Substitutions in a minibinder against a pyridoxamine 5'-phosphate oxidase N-terminal domain-containing protein

A lone tryptophan sits on a strand in the binding site of the target, a pyridoxamine 5'-phosphate oxidase N-terminal domain-containing protein. The site also takes in a largely nonpolar helix and several lysines and arginines. The binder has 64 residues, with two helices joined by a loop. All structures and effects on binding described here come from computation, and none has been measured.

Target sequence: MTLSPALSALADESFVSLTTFRRSGVGVSTPVWISRDGTELIVTTPRKSGKVKRLRNDPRVTLVPCDRRGRVKEGAAVVEGSARIVSDEETVERLGKVFARKYRLEYRVFLFIEGIVTRGDRTRVMLRISDR

Starting binder: QPFKSAGEALELLILLIRMTREYLRNVMENYDPEEETEDNSAEAVYYDHRQVGFNIAADELGVF

Here is the predicted structure of the unmutated complex.
Amino acid sequence: MTLSPALSALADESFVSLTTFRRSGVGVSTPVWISRDGTELIVTTPRKSGKVKRLRNDPRVTLVPCDRRGRVKEGAAVVEGSARIVSDEETVERLGKVFARKYRLEYRVFLFIEGIVTRGDRTRVMLRISDR
Amino acid sequence: QPFKSAGEALELLILLIRMTREYLRNVMENYDPEEETEDNSAEAVYYDHRQVGFNIAADELGVF
């Protein structure tokens, strides 16, 4: 299995706007960190996020490069994909190190502040993204 | 990871404050109390927008 050229190019981006879909068909977009593990893109997100709940119903996603605020250039190419949720602790820990290597200090500071702000469940899952 | 200086500690405190404000703003903007879906609870919306809240706060401070 190989990642399509379009999806593979996204692995080099700092941020992508990830869209997941409600049952109504309405898309919800948020900027995410993106990385690669083997033949799939990976995204880290809190277990309790809306995107995880939407993906349990509908695995379709779209991805488009964006800036850190989630702003997308008009006319940017939208890349389609399918996401599955990975929650086993060993894999989540291993893939977290991939994000730590790519995003370095920013990743560590984010997780540190996230732990303070939430005061609670910091459990994260990974999304593995491949072609539809 | 240990902080390098008092300036770093202050920046993290400011990030915490701004990130918290952005979380509240995102919940207010994206939460629809009339929609009864599991993915639109205040909690789900809050967790959906953690990353963008951090990103906005960091951008405003000129860090990362």

Each trial makes one or more substitutions in the template, meaning the best binder so far.

Trial 1 is Glu38Tyr/Phe64Met. Binder Glu38, in the connecting loop, rests against target Lys53, while the terminal Phe64 lies on target Leu105, Glu106 and Val109. The predicted effect is strongly negative, and the template stays. The variant has no reliable placement on the target, so its contacts are unknown. Losing the terminal ring may loosen the packing, but either substitution could be responsible.

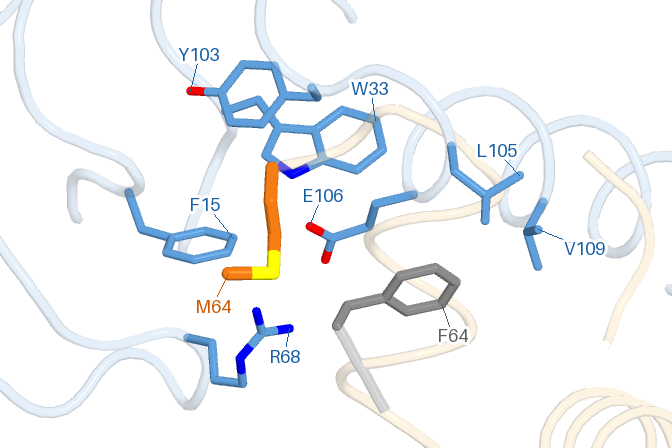
Phe64Met overlaid on the template pose near target Leu105, Glu106 and Val109, with the old side chain gray, the new one orange and target residues blue. Throughout, dashed lines are the polar contacts of just the one model drawn; the description keeps to bonds found in a majority of the models.

Trial 2, Arg50Asn, changes a second-helix residue that touches target Glu114 and Thr118, forming a salt bridge with the glutamate while lying near the like charge of target Arg124. The predicted effect is strongly negative, with no dependable pose. Asparagine is short and polar, and probably cannot replace the packing supplied by arginine's long carbon chain.

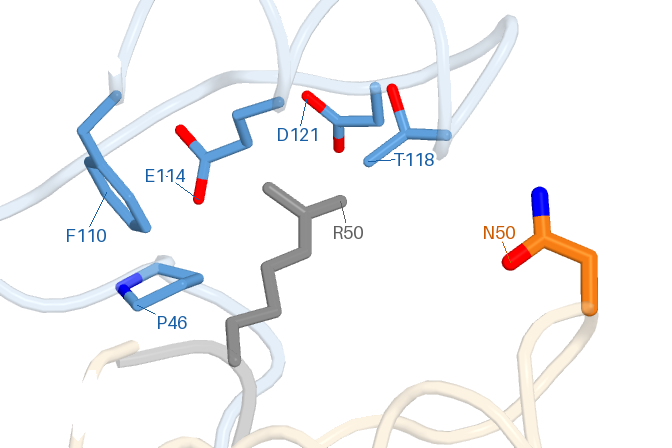
Arg50Asn overlaid on the template pose, with target Phe110, Glu114 and Thr118.

Trial 3 combines Leu15Asp/Phe54Lys. Leu15, in the binder's first helix, grazes target Val109 and Ile113, and Phe54, in the second, sits against target Glu106, Val109 and Phe110. A large negative effect is predicted, and the binder's position becomes uncertain. Both substitutions bring charge toward a mostly nonpolar surface, where shedding water is likely to be costly.

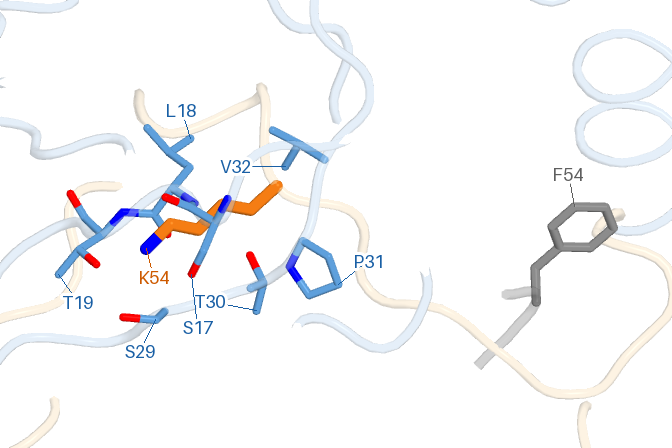
Phe54Lys overlaid on the template pose, with target Thr30, Pro31 and Val32.

Trial 4 makes Phe54Arg alone, replacing the same ring on the target's helix. The predicted effect is again strongly negative, and no clear pose emerges. A change at this position is therefore enough to disrupt the modelled complex. Arginine could in principle pair with target Glu106, but the patch appears to need a hydrophobic partner.

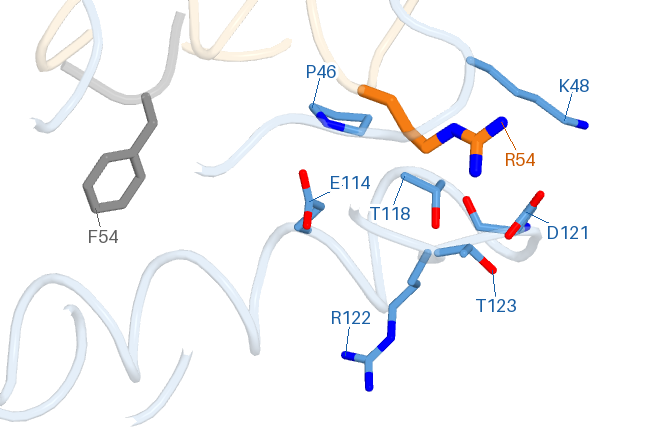
Phe54Arg overlaid on the template pose, with target Glu114, Thr118 and Asp121.

Trial 5 is Met28Glu/Val52Arg. Binder Met28, in the first helix, has no lasting contact with the target, and Val52, in the second, touches target Pro31. The predicted effect is positive, and the pair enters the template. Glu28 also lacks a lasting contact, and Arg52 still meets the proline. Binder Glu38 gains a salt bridge to target Lys53, while some packing elsewhere disappears. These contacts neither explain the gain clearly nor assign it to one substitution.

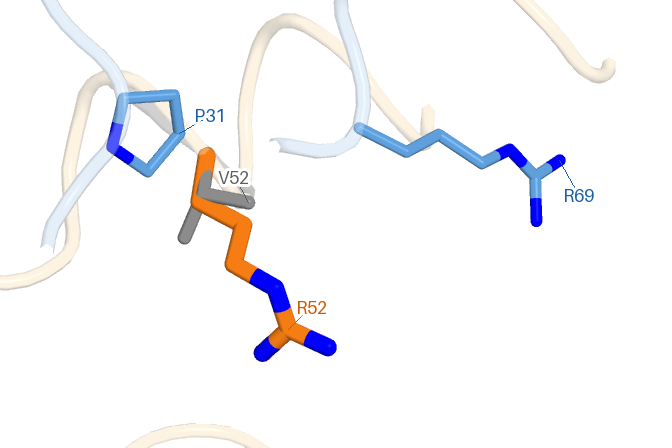
Val52Arg beside target Pro31 and Arg69.

Trial 6 tests Phe64Ile. In this template, binder Phe64 covers target Leu105, Glu106 and Val109, and its backbone hydrogen-bonds to target Arg68. The predicted effect is negative, so phenylalanine stays. Ile64 still reaches Glu106 and Val109 but loses Leu105 and the hydrogen bond. A smaller, branched side chain seems to seat the binder's tail less fully than the ring does.

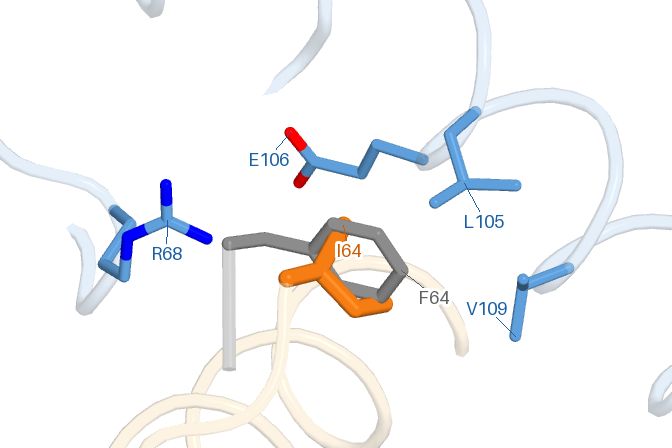
Phe64Ile among target Arg68, Leu105, Glu106 and Val109.

Trial 7 pairs Asp39Ser/Phe54Asn. Asp39, in the binder's loop, forms salt bridges with target Arg22 and Arg54, while Phe54 here contacts target Glu106 and Phe110. The prediction is strongly negative and yields no trustworthy pose. Serine gives up the complementary charge and asparagine gives up nonpolar surface. Given the earlier sensitivity of position 54, the separate cost of losing Asp39 remains open.

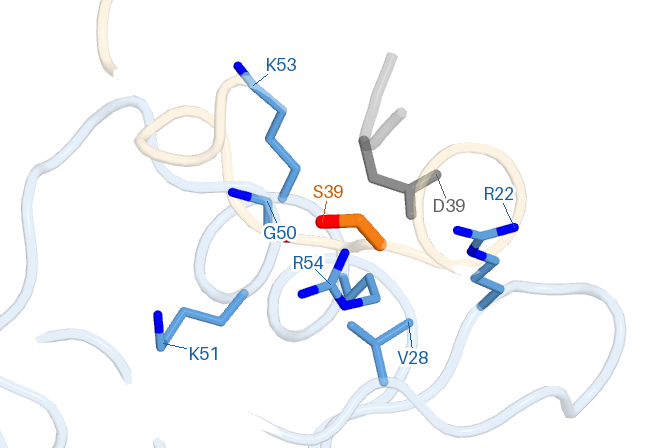
Asp39Ser overlaid on the template pose, with target Arg22, Lys53 and Arg54.

Trial 8, Glu43Ile, replaces a residue early in the second helix that forms a salt bridge with target Lys48. Its predicted effect is strongly negative, and the binder cannot be placed reliably. Isoleucine offers the lysine no countercharge, which suggests that this ion pair helps position the helix.

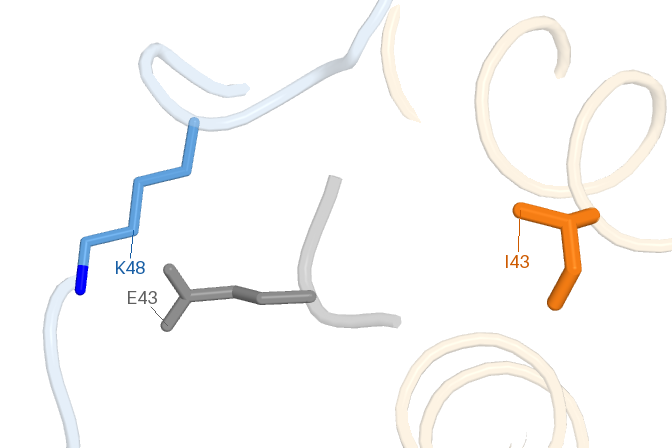
Glu43Ile overlaid on the template pose beside target Lys48.

Trial 9 is Leu15Ala/Arg50Pro. Binder Leu15 now leans on target Ile113, and Arg50 pairs with target Glu114. The predicted effect is negative, and neither substitution is kept. Ala15 has no persistent contact, whereas Pro50 meets target Phe110, and binder Phe54 picks up target Val109 and Ile113. The new packing may be outweighed by the lost leucine or by proline's tendency to distort a helix.

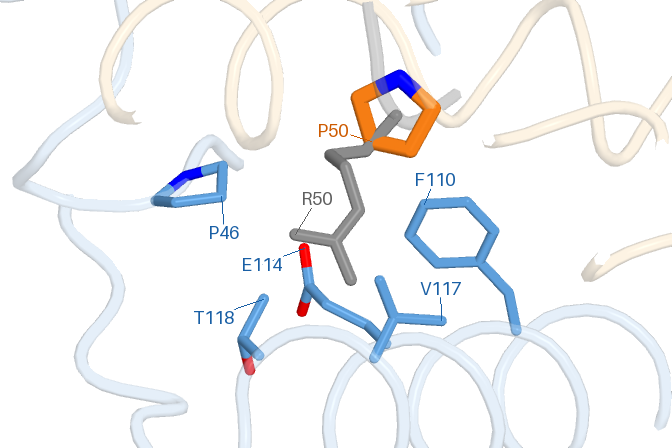
Arg50Pro with target Phe110, Glu114, Val117 and Thr118.

Trial 10 makes Ala44Ser/Arg52Val. Ala44, in the binder's second helix, touches target Lys53 and shares a backbone hydrogen bond with target Gly50, while Arg52 lies on target Pro31. A negative effect is predicted, leaving the template unchanged. Ser44 preserves alanine's contacts and Val52 adds target Arg69, but the binder's loop loses its Glu38 salt bridge and the hydrogen bond from Asn40 to target Arg22. A looser loop may contribute, although the two substitutions cannot be separated here.

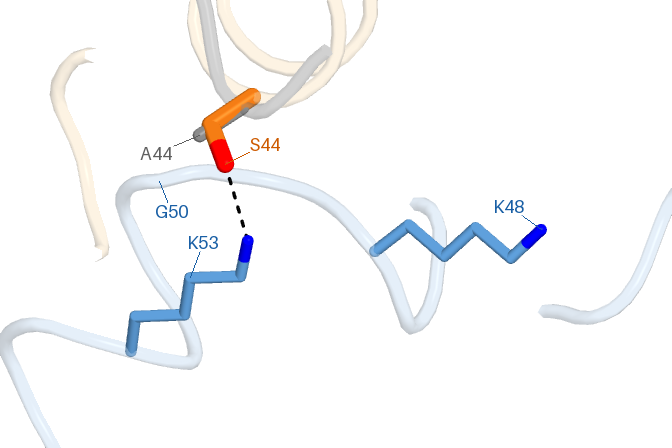
Ala44Ser near target Lys48, Gly50 and Lys53.

Trial 11 tests Asn55Tyr. This second-helix asparagine contacts target Phe15 and Arg68 and hydrogen-bonds to the arginine's backbone. The predicted effect is strongly positive, and the variant becomes the template. Tyr55 keeps the packing and trades the backbone interaction for hydrogen bonds to target Trp33, the lone tryptophan, and Glu106. Its ring probably fills the space better while carrying a hydroxyl to partners beyond asparagine's reach. The first helix's contacts also shift, bringing binder Leu13 and Ile17 onto target Ile113.

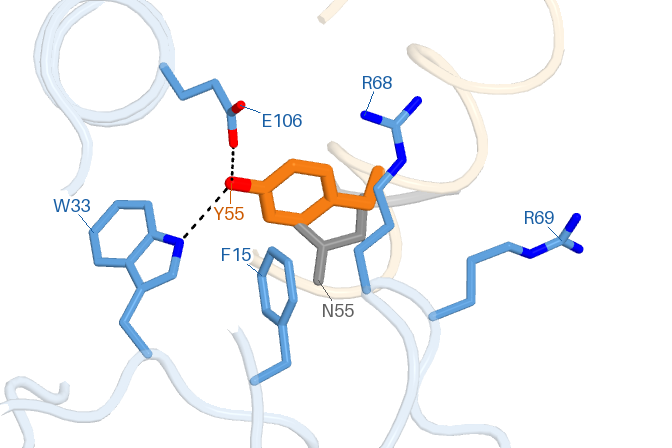
Asn55Tyr among target Phe15, Trp33, Arg68 and Glu106.

Trial 12 combines Ala44His/Arg52Asn. Binder Ala44 sits against target Gly50 and Lys53, and Arg52 now hydrogen-bonds to the backbone of target Ser29 as well as touching Pro31. The pair has a large negative predicted effect and no settled pose. Histidine may be too bulky where the backbones approach so closely, and asparagine may be too short to reach Ser29.

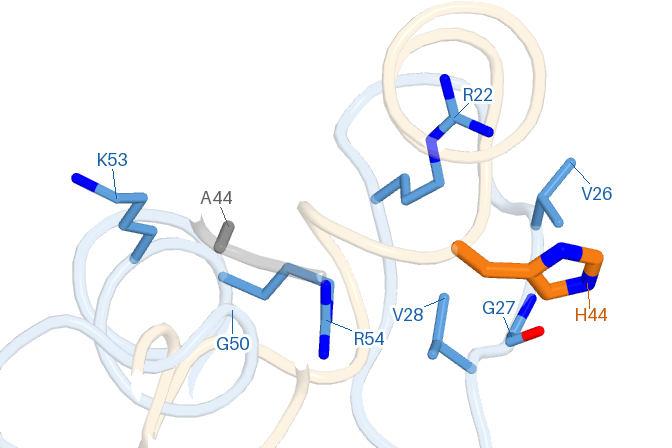
Ala44His overlaid on the template pose, with target Gly50, Lys53 and Arg54.

Trial 13, Glu43Lys, changes the binder's salt-bridge partner for target Lys48. The predicted effect is strongly negative, with no reliable arrangement of the complex. Repulsion between the lysines is plausible, but neutral isoleucine also fares badly, so loss of the acid is the simplest shared explanation.

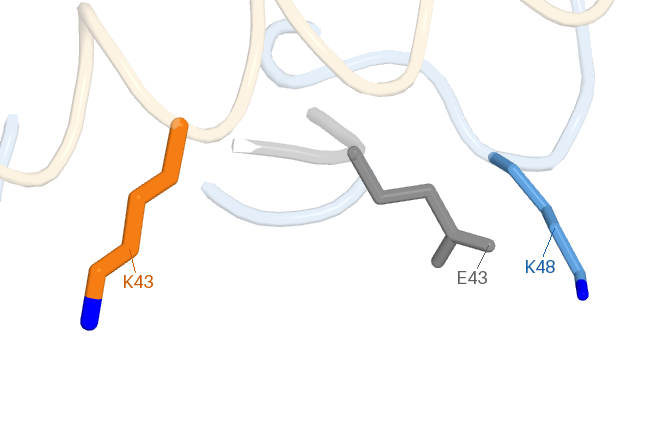
Glu43Lys overlaid on the template pose beside target Lys48.

Trial 14 is Arg21Lys/Tyr55Asn. Arg21, in the binder's first helix, touches target Val117, and Tyr55 engages target Phe15, Trp33, Arg68 and Glu106. The predicted effect is negative, and the template holds. Lys21 makes no lasting contact. Asn55 recovers its bond to the Arg68 backbone but lacks those to Trp33 and Glu106. This largely undoes the contact changes of trial 11 and probably explains the decline, though Lys21 may share in it.

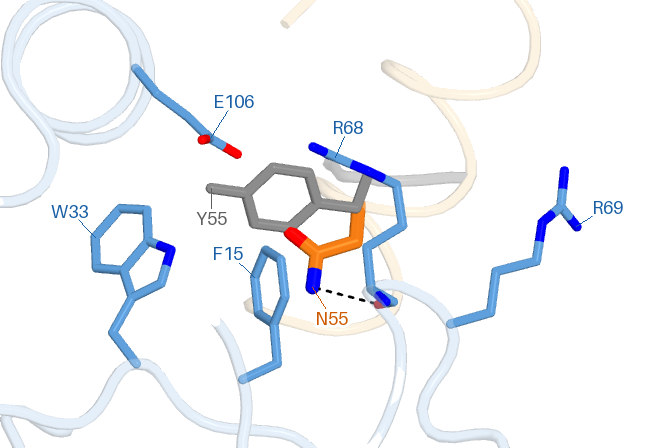
Tyr55Asn among target Phe15, Trp33, Arg68 and Glu106.

Trial 15 makes Arg52Val alone, removing the arginine that meets target Pro31 and the Ser29 backbone. The predicted effect is strongly negative, so the variant is set aside. Val52 touches target Pro31 and Arg69 but cannot supply the hydrogen bond. Binder Glu35 and Thr37 also lose their bonds to target Arg22, suggesting that in this template Arg52 helps hold the neighbouring loop against the target.

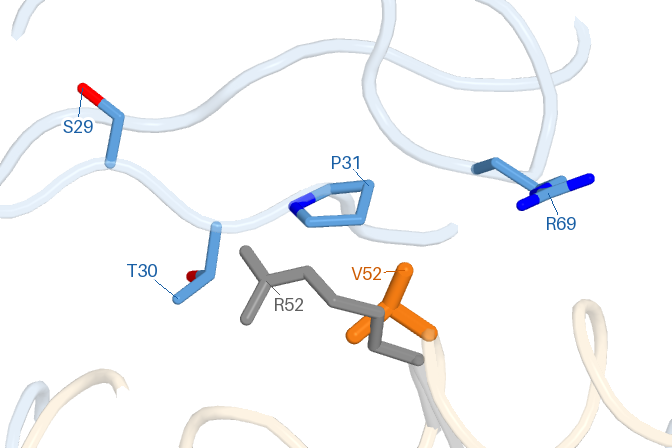
Arg52Val with target Ser29, Thr30, Pro31 and Arg69.

Trial 16 pairs Arg50Ile/Arg52Val. Binder Arg50 has a salt bridge to target Glu114 and a hydrogen bond to target Thr118, and Arg52 still meets target Ser29 and Pro31. The predicted effect is positive, and both substitutions join the template. Ile50 nestles against target Phe110, Glu114 and Val117, while Val52 makes the same contacts as in trial 15. Only Ile50 distinguishes the two variants, so it accounts for the recovery. Nonpolar packing apparently suits this spot better than the salt bridge does, consistent with the poor result for asparagine. Ile50 alongside Arg52 is untested.

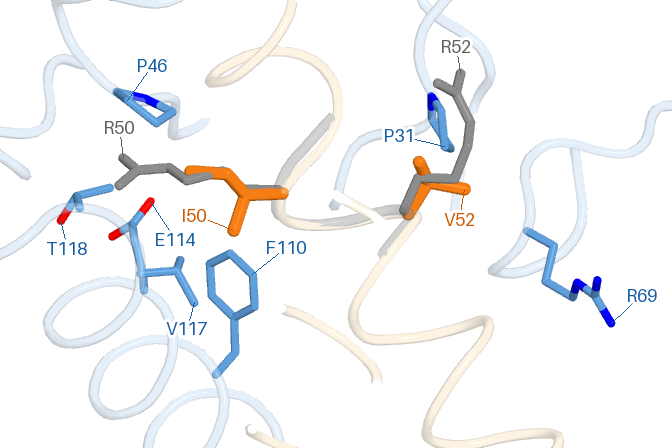
Arg50Ile/Arg52Val with target Pro31, Arg69, Phe110, Glu114 and Val117.

Trial 17 is Asp48Ala/Gln51Ile, both in the second helix. Binder Asp48 hydrogen-bonds to the backbone of target Gly50 and Lys51 and forms salt bridges with target Lys51 and Arg54. Binder Gln51 lies against target Trp33 and Phe110. A strongly negative effect is predicted, with no credible pose, and the pair is dropped. Alanine cannot reproduce the aspartate's polar network, which is a likely cause, but the contribution of Ile51 is unresolved.

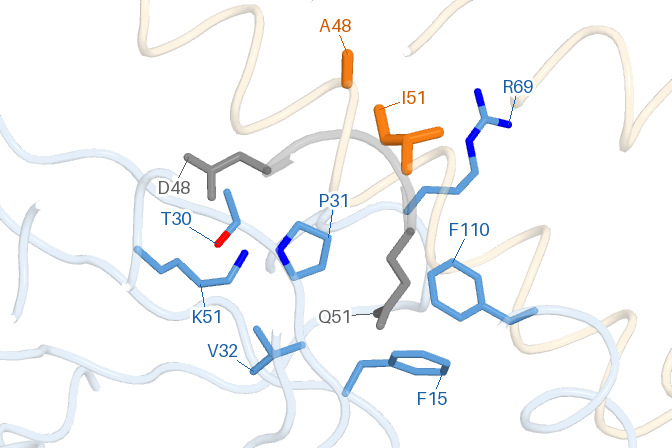
Asp48Ala/Gln51Ile overlaid on the template pose, with target Thr30, Lys51 and Phe110.

The best design overall comes from trial 16 and carries Met28Glu/Arg50Ile/Asn55Tyr, with position 52 back at its original valine. Relative to the start, the predicted effect on binding is strongly positive, and the interface is modelled with confidence.

Final binder: QPFKSAGEALELLILLIRMTREYLRNVEENYDPEEETEDNSAEAVYYDHIQVGFYIAADELGVF

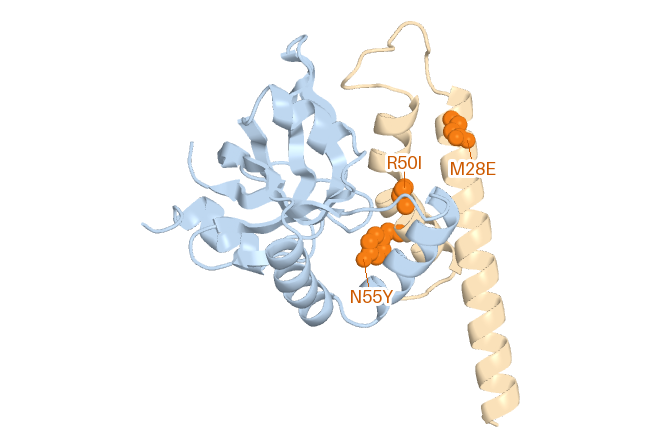
The whole final complex, with the target pale blue, the binder pale orange and the side chains that differ from the start as orange spheres.

Against this target, the predictions favor a hydrophobic binder face along the target helix from Leu105 to Val117. Binder Ile50, Phe54 and Phe64 supply it, supported by leucines and an isoleucine from the first helix. They also favor tyrosine at binder position 55, where one side chain both packs against target Phe15 and Arg68 and hydrogen-bonds to target Trp33 and Glu106.

Opposite the target's basic residues, the predictions favor acids. The evidence is clearest for binder Glu43 facing target Lys48, while Asp39 and Asp48 are supported only by their contacts and by paired substitutions. The same caution applies to keeping a small alanine at binder position 44. Position 52 depends on context: arginine is preferred alongside Arg50, but valine is accommodated alongside Ile50. The predictions disfavor charged or polar side chains at 54, loss of the acid at 43, a short polar residue at 50 and replacement of the terminal ring with an aliphatic side chain.